Student: How does a nanobody grip a site where greasy side chains lie among charged ones? The target is a BolA family transcriptional regulator from Pseudomonadota.

Target sequence: MNNDKLISEVKELLSKRFNTTRIEIIDDSENHVGHSGNSGGAHLNLEIVSVDFEGLSRVERHKFIYKCLDGFIPVKIHALKVLALSPSEL

Starting nanobody: DVQLQASGGGSVQAGGSLRLSCVASQNITLFNQMGWYRQVPGSQRERVALIIGDLSMYAGSVEGRFTISRDNAKNSIYLQMNNLKPEDSAVYYCRAYRGRFYWGQGTQVTVSS

Co-folded model of the target and the binder:
Amino acid sequence: MNNDKLISEVKELLSKRFNTTRIEIIDDSENHVGHSGNSGGAHLNLEIVSVDFEGLSRVERHKFIYKCLDGFIPVKIHALKVLALSPSEL
Amino acid sequence: DVQLQASGGGSVQAGGSLRLSCVASQNITLFNQMGWYRQVPGSQRERVALIIGDLSMYAGSVEGRFTISRDNAKNSIYLQMNNLKPEDSAVYYCRAYRGRFYWGQGTQVTVSS
Repeated sequence: MNNDKLISEVKELLSKRFNTTRIEIIDDSENHVGHSGNSGGAHLNLEIVSVDFEGLSRVERHKFIYKCLDGFIPVKIHALKVLALSPSEL
Repeated sequence: DVQLQASGGGSVQAGGSLRLSCVASQNITLFNQMGWYRQVPGSQRERVALIIGDLSMYAGSVEGRFTISRDNAKNSIYLQMNNLKPEDSAVYYCRAYRGRFYWGQGTQVTVSS
């Protein structure tokens, strides 16, 4: 659980920048330890639901999320998988 | 209900600049998305720029040349268009989202070589 503070910071930032109804982050870093040999950054799976994503393509949603997290990627977050949904898609 | 009024279009030579304005009838902090779209006859409207809060994004064809901005005090968004090209000629529309999509009237931009 050594990434708990990072995950809390990421959730807080996403909540400030987007009107979200759900944010779920799963730390997948243990499945990638030793694969690169030198990576210290986290591997995170993000699920986010936001009304701000209505009418946006998957690529557009990913771009906004990566812009929001540009202070974390690629150093603190080495890899990020994103599932970005609008409320109308649930 | 919500009204959006776009202005600032006109004719300009290639390499020139124009600034579009879109004034909303309601406080623009209430909208989840605002943006600029453009359309040439016979084509669908294409997204040019989006703003969500303080984050912005652009179509690849205009990246580095166009800048979207927001002035909450004036209930307005803007599109600064620099280094204009003939292929930027189109009718430009602003759009906002709050529960549904709202469109402004178009403003014509014509760029001659």

Tutor: It has to cover the hydrophobic surface while leaving nearby polar groups a partner or access to water. Here the target's Phe18, Leu56 and Phe64 lie among Arg17, Asp52, Glu54, Glu60, Lys63 and Lys67. All the structures and effects we discuss are computed, not measured. Numbering runs sequentially along each chain, without an antibody scheme.

Student: What does Ile52Val/Phe101Trp do to the starting design?

Tutor: Computed binding drops sharply, and no reliable pose emerges. In the starting design, CDR2's Ile52 rests against target Phe18, Asp52 and Phe64, while CDR3's Phe101 grazes target Glu54 and Gly55. Valine may underfill its site, or tryptophan may crowd the edge. The starting design remains the current lead.

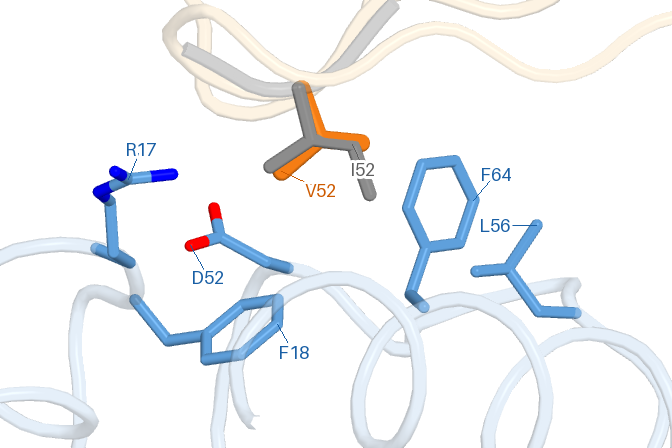
Ile52Val near target Phe18, Asp52 and Phe64, with the old side chain gray, the new one orange and target residues blue. In every panel, a dashed line is a polar contact in that particular model; the description keeps to bonds found in a majority of the models.

Student: And Met57Thr/Tyr97Phe?

Tutor: This mutant is expected to be a much stronger binder, and becomes the current lead. In CDR2, Thr57 keeps methionine's contacts with target Lys63 and Phe64 but leaves Glu60, which binder Leu50 now reaches. Binder Tyr58 gains a backbone hydrogen bond to target Lys63, and binder Leu55 meets target Arg17. In CDR3, Phe97 lies against target Glu54 as tyrosine did. The shorter threonine may let CDR2 settle closer, though either mutation could be responsible.

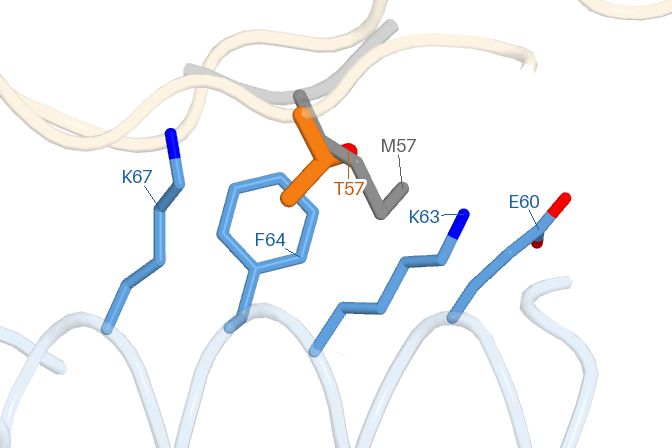
Met57Thr beside target Glu60, Lys63, Phe64 and Lys67.

Student: What about Leu30Ile/Gly53Arg?

Tutor: Computed binding is essentially unchanged, so neither is kept. Position 30 in CDR1 has no lasting target contact with either side chain. In CDR2, Arg53 adds what glycine lacked: a salt bridge to target Asp52, a hydrogen bond to the Arg17 backbone, and packing against Arg17 and Phe18. The cost of desolvating and ordering arginine may cancel those gains.

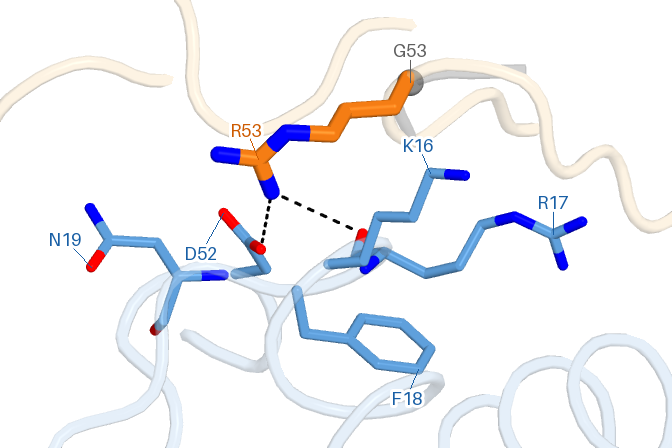
Gly53Arg with target Arg17, Phe18 and Asp52.

Student: How does Ile51Met/Phe97Asn compare?

Tutor: It is predicted to destabilize the complex, and is set aside. CDR2's position 51 loses its faint touch on target Phe64. Asn97 trades packing on target Glu54 for a hydrogen bond to the Val51 backbone. CDR1 shifts too: Asn32 leaves target Val51 for the Arg17 backbone, and Gln33 loses target Glu54 and Leu56. The new bonds apparently don't repay those losses.

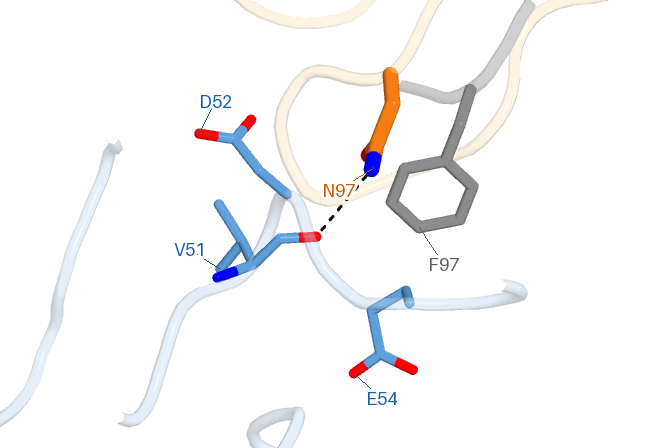
Phe97Asn near target Val51, Asp52 and Glu54.

Student: What happens with Leu55Tyr/Ser56Asp in CDR2?

Tutor: Expect a far weaker binder, with no trustworthy placement, so the current lead stays. Leu55 normally nestles among target Arg17, Phe18, Phe64, Lys67 and Cys68, where tyrosine may be too bulky. Ser56 bonds to target Lys67 through its backbone, so aspartate isn't needed for that link and might disturb the loop.

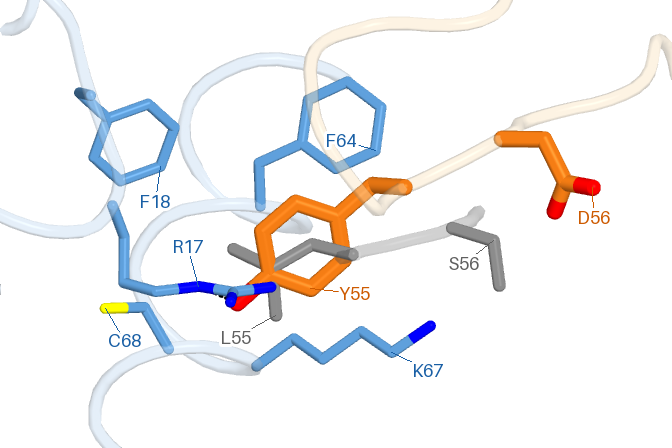
Leu55Tyr/Ser56Asp beside target Phe18, Phe64, Lys67 and Cys68.

Student: And Arg95Leu/Phe97Met, at CDR3?

Tutor: Computed binding goes down, and both are dropped. Leu95 loses arginine's glancing contact with target Leu56. Met97 still meets target Glu54, but binder Asn32 loses target Val51 and binder Leu50 loses target Glu60. A flat ring at 97 may support the surrounding interface better than a flexible chain, although the change at 95 could also matter.

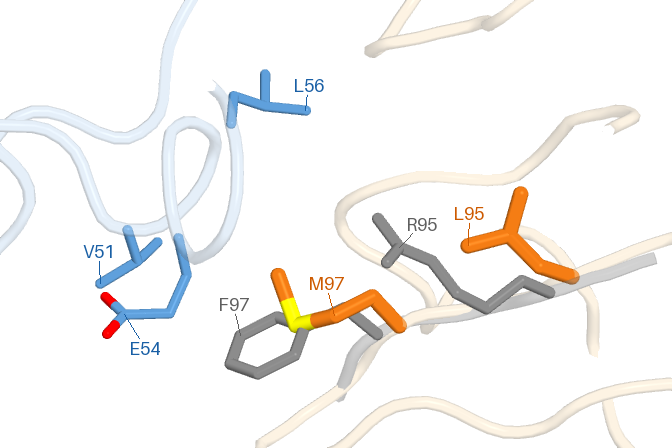
Arg95Leu/Phe97Met with target Val51, Glu54 and Leu56.

Student: What comes of Gln33Asn/Gly53Arg?

Tutor: The pair is predicted to stabilize the complex, and joins the current lead. Asn33 keeps glutamine's hydrogen bonds to the backbone of target Asp52 and Glu54, and its contact with Leu56. This time Arg53 only skims target residues 16 to 19 and Asp52. Binder Ile52 gains target Phe53, though binder Asn32 loses target Asp52. Since Gly53Arg brought no gain alongside Leu30Ile, the shorter amide may be what helps, but it never appears as a lone mutation.

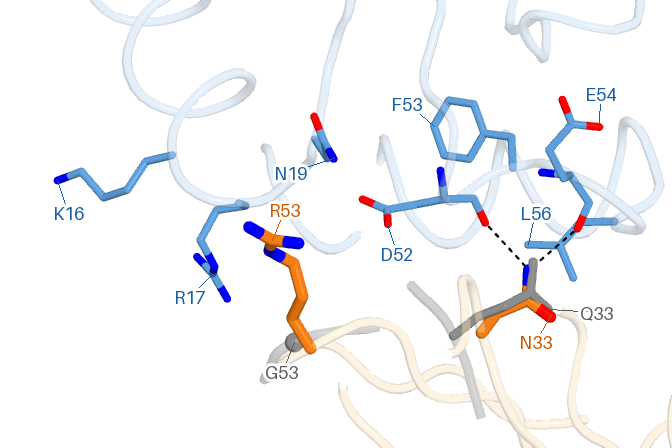
Gln33Asn/Gly53Arg with target Arg17, Asp52, Glu54 and Leu56.

Student: Suppose CDR2 takes Asp54Gly/Leu55Asn/Ser56Tyr/Tyr58Met.

Tutor: Computed binding falls steeply and the pose becomes uncertain, so none is retained. Gly54 cannot form aspartate's salt bridge with target Arg17, and Asn55 puts a polar amide where leucine covered target Phe18, Phe64 and Cys68. Binder positions 56 and 58 had made backbone hydrogen bonds to target Lys67 and Lys63. Any of these could contribute.

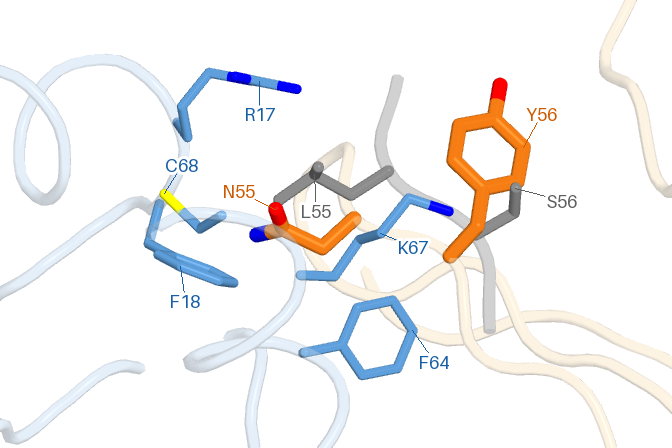
Leu55Asn/Ser56Tyr laid onto the earlier design's pose, near target Phe18, Phe64, Lys67 and Cys68.

Student: What about Arg53Gly/Thr57Leu/Phe97Tyr/Arg100Lys?

Tutor: That is expected to be a weaker binder, so the current lead holds. Leu57 adds target Glu60 and Lys67 to threonine's contacts, but Gly53 gives up arginine's light touches and Tyr97 keeps target Glu54 while losing Gly55. CDR3's position 100 stays clear of the target. Binder Asn32 regains target Asp52, while Asn33 loses target Leu56 and Ile52 loses target Phe53. Like methionine, leucine at 57 may be too large, but three other mutations cloud that reading.

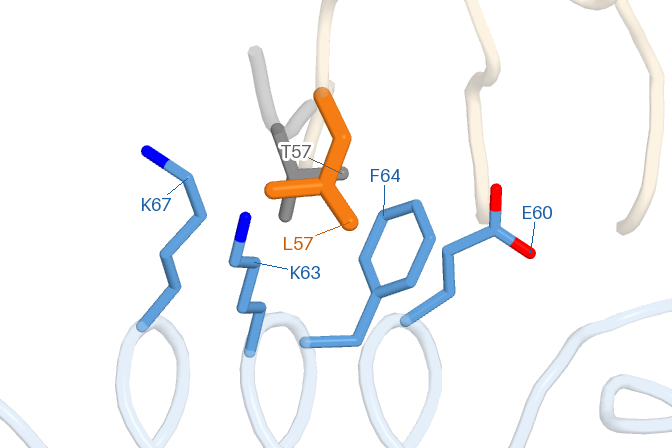
Thr57Leu among target Glu60, Lys63, Phe64 and Lys67.

Student: And Thr29Tyr/Arg100Lys?

Tutor: Predicted stability stays about level, and neither is adopted. Neither position 29 in CDR1 nor position 100 holds a contact with the target, before or after. Binder Asn32 picks up packing on target Asp52 without evident benefit.

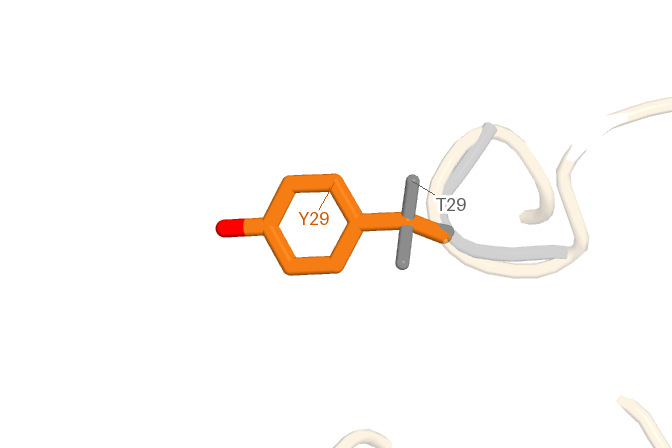
Thr29Tyr, with no target residue close enough to draw.

Student: How about Thr29Tyr/Leu30Ile?

Tutor: Computed binding hardly moves, leaving the current lead in place. Binder Asn32 again settles against target Asp52, but both mutated CDR1 side chains stay off the interface, which probably explains their tolerance.

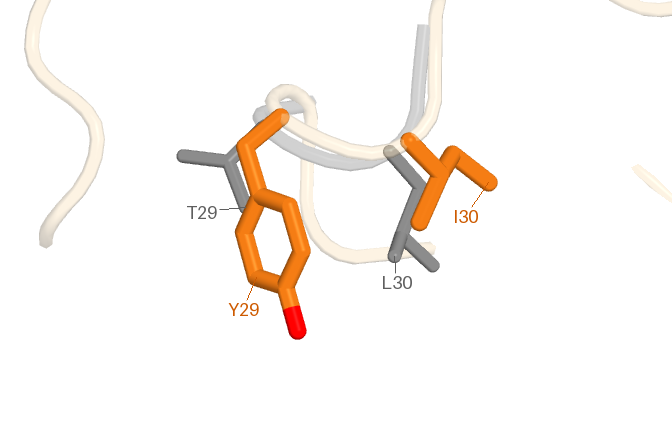
Thr29Tyr/Leu30Ile, with no target residue within drawing range.

Student: What does Ile52Leu/Arg53Leu do?

Tutor: It is predicted to destabilize the complex severely, leaving no dependable pose, and is discarded. Binder Ile52 had fitted against target Phe18, Asp52, Phe53 and Phe64. Leucine is equally large but branches differently, so shape may matter here. Leu53 also replaces a charged group with a greasy one at a largely polar rim.

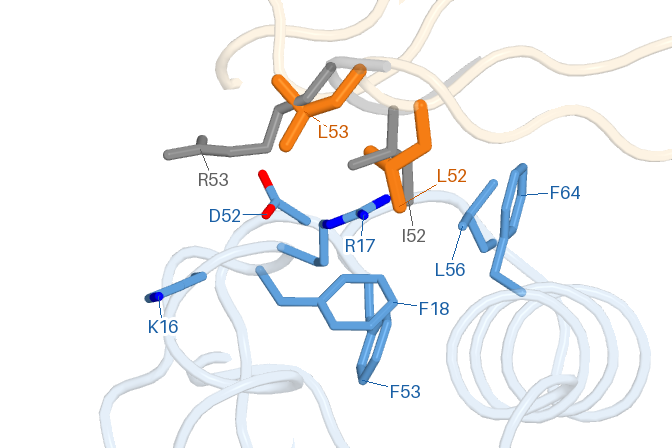
Ile52Leu/Arg53Leu near target Arg17, Phe18, Asp52 and Phe64.

Student: And Tyr58Glu/Arg95Asn/Gly99Arg/Arg100Lys?

Tutor: Computed binding goes up, and all four enter the current lead. Glu58 loses the backbone hydrogen bond to target Lys63 and only brushes it. Asn95 gives up slight contacts with target Gly55 and Leu56, and CDR3's positions 99 and 100 make no lasting ones. Elsewhere, binder Asn32 regains its hydrogen bond to target Asp52. Framework Arg47 bonds to the target's Gly55 backbone and no longer sits near the like-charged Lys63, though it packs less on Glu60. The benefit may be indirect or electrostatic, since the mutated residues' own contacts don't explain it.

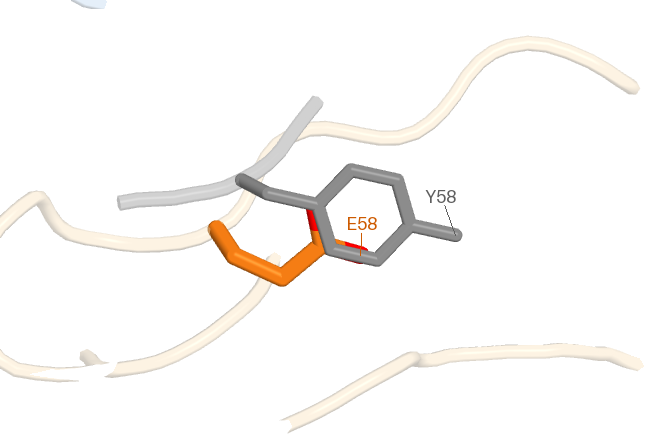
Tyr58Glu, shown without target residues because none is close enough to draw.

Student: What follows from Asn32Ser/Leu50Asn?

Tutor: A much weaker binder is expected, so we keep the current lead. Ser32 bonds to the backbone of target Val51 and still touches Asp52, but lacks asparagine's hydrogen bond to it. In CDR2, Leu50 spanned target Leu56, Glu60 and Phe64, whereas Asn50 reaches only Phe64. Binder Arg47 also loses its bond to target Gly55. A polar amide probably covers this hydrophobic surface poorly.

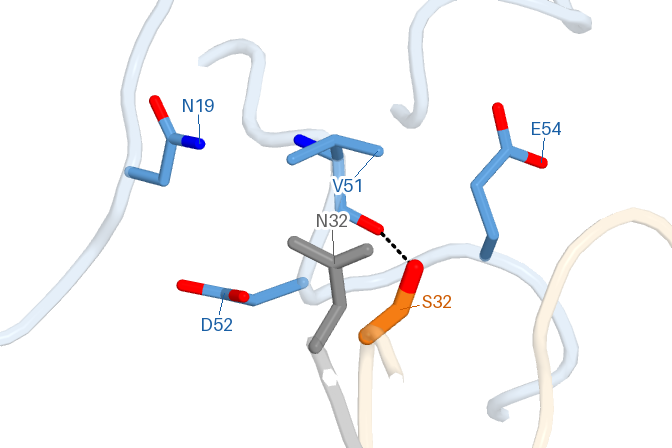
Asn32Ser beside target Asn19, Val51, Asp52 and Glu54.

Student: And Asn32Asp/Leu50Phe at the same positions?

Tutor: Computed binding plunges, no convincing pose is found, and neither is kept. Asp32 would put a negative charge where asparagine bonded to the target's negative Asp52. Phe50 stays hydrophobic but may overfill leucine's space between target Leu56 and Phe64.

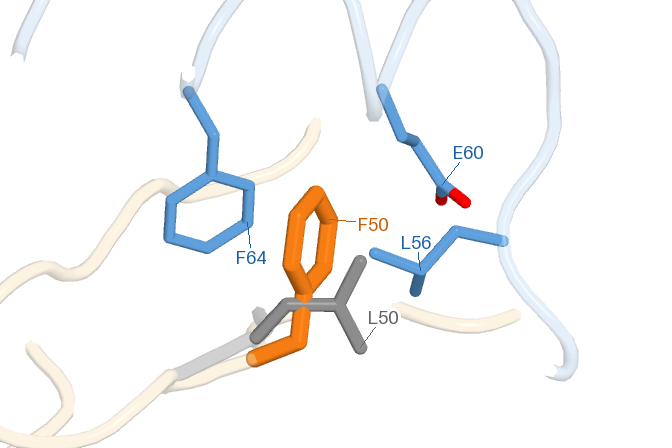
Leu50Phe with target Leu56, Glu60 and Phe64.

Student: What about Asn32Lys/Asn33Asp?

Tutor: This is predicted to be strongly destabilizing, with the binder's position unresolved, so the current lead is unchanged. Lysine might seem to suit target Asp52, but is much longer than the asparagine that fitted against it and Val51. Aspartate at 33 lacks the amide's hydrogen bond donor and brings negative charge toward target Asp52 and Glu54.

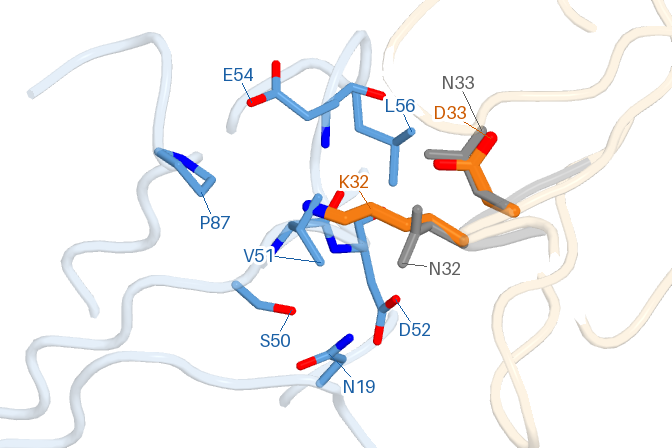
Asn32Lys/Asn33Asp placed on the earlier design's pose, near target Val51, Asp52 and Glu54.

Student: And Asn32Arg/Ile52Tyr/Arg53Leu/Thr57Met?

Tutor: It is expected to be a far weaker binder, lacks a credible pose, and isn't carried forward. Larger side chains replace Asn32 at target Asp52, Ile52 at target Phe18 and Phe64, and Thr57 at target Lys63, Phe64 and Lys67. Leu53 replaces an arginine that grazed target Lys16 and Arg17. Crowding is plausible, but no single cause can be picked out.

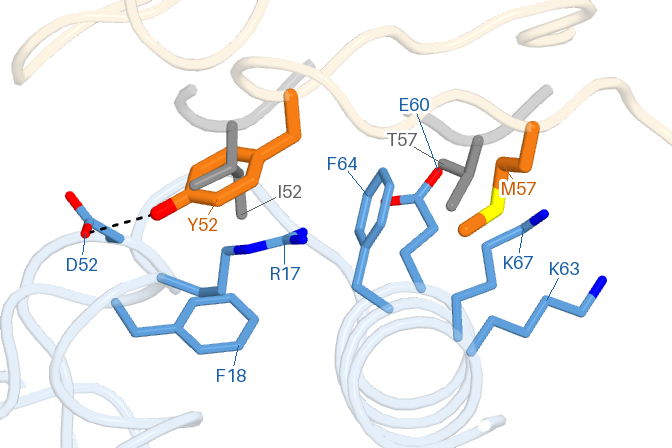
Ile52Tyr/Thr57Met among target Phe18, Asp52, Lys63 and Phe64.

Student: Which design comes out best overall?

Tutor: The one carrying Gln33Asn/Met57Thr/Gly53Arg/Tyr58Glu/Arg95Asn/Tyr97Phe/Gly99Arg/Arg100Lys. It is predicted to bind much more strongly than the starting design, with a confidently modelled interface.

Final nanobody: DVQLQASGGGSVQAGGSLRLSCVASQNITLFNNMGWYRQVPGSQRERVALIIRDLSTEAGSVEGRFTISRDNAKNSIYLQMNNLKPEDSAVYYCNAFRRKFYWGQGTQVTVSS

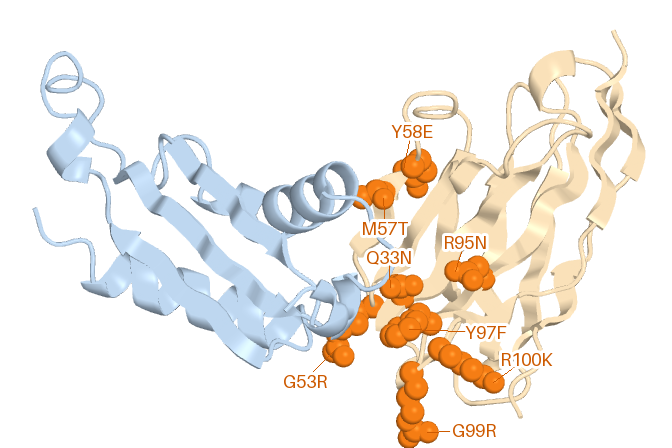
The whole final complex, with the target pale blue, the binder pale orange and side chains that differ from the start as orange spheres.

Student: So what does this target want from a binder?

Tutor: The predictions favor an aliphatic CDR2 core, with Leu50, Ile52 and Leu55 around target Phe64, reaching out to Leu56, Phe18 and Cys68, and a compact Thr57 alongside. At the rim, they favor neutral amides at binder positions 32 and 33, bonding to target Asp52 and the Glu54 backbone, and phenylalanine at 97 against target Glu54. The best design also pairs its Asp54 with target Arg17 and its Arg47 with target Glu60, and bonds its Ser56 backbone to target Lys67.

They disfavor resizing, reshaping or adding polarity to that core, and placing charges at binder positions 32 and 33, while positions 29, 30 and 100 appear tolerant. Because the mutations come in groups, these preferences are inferences, but they suggest that a close fit matters more here than added contacts.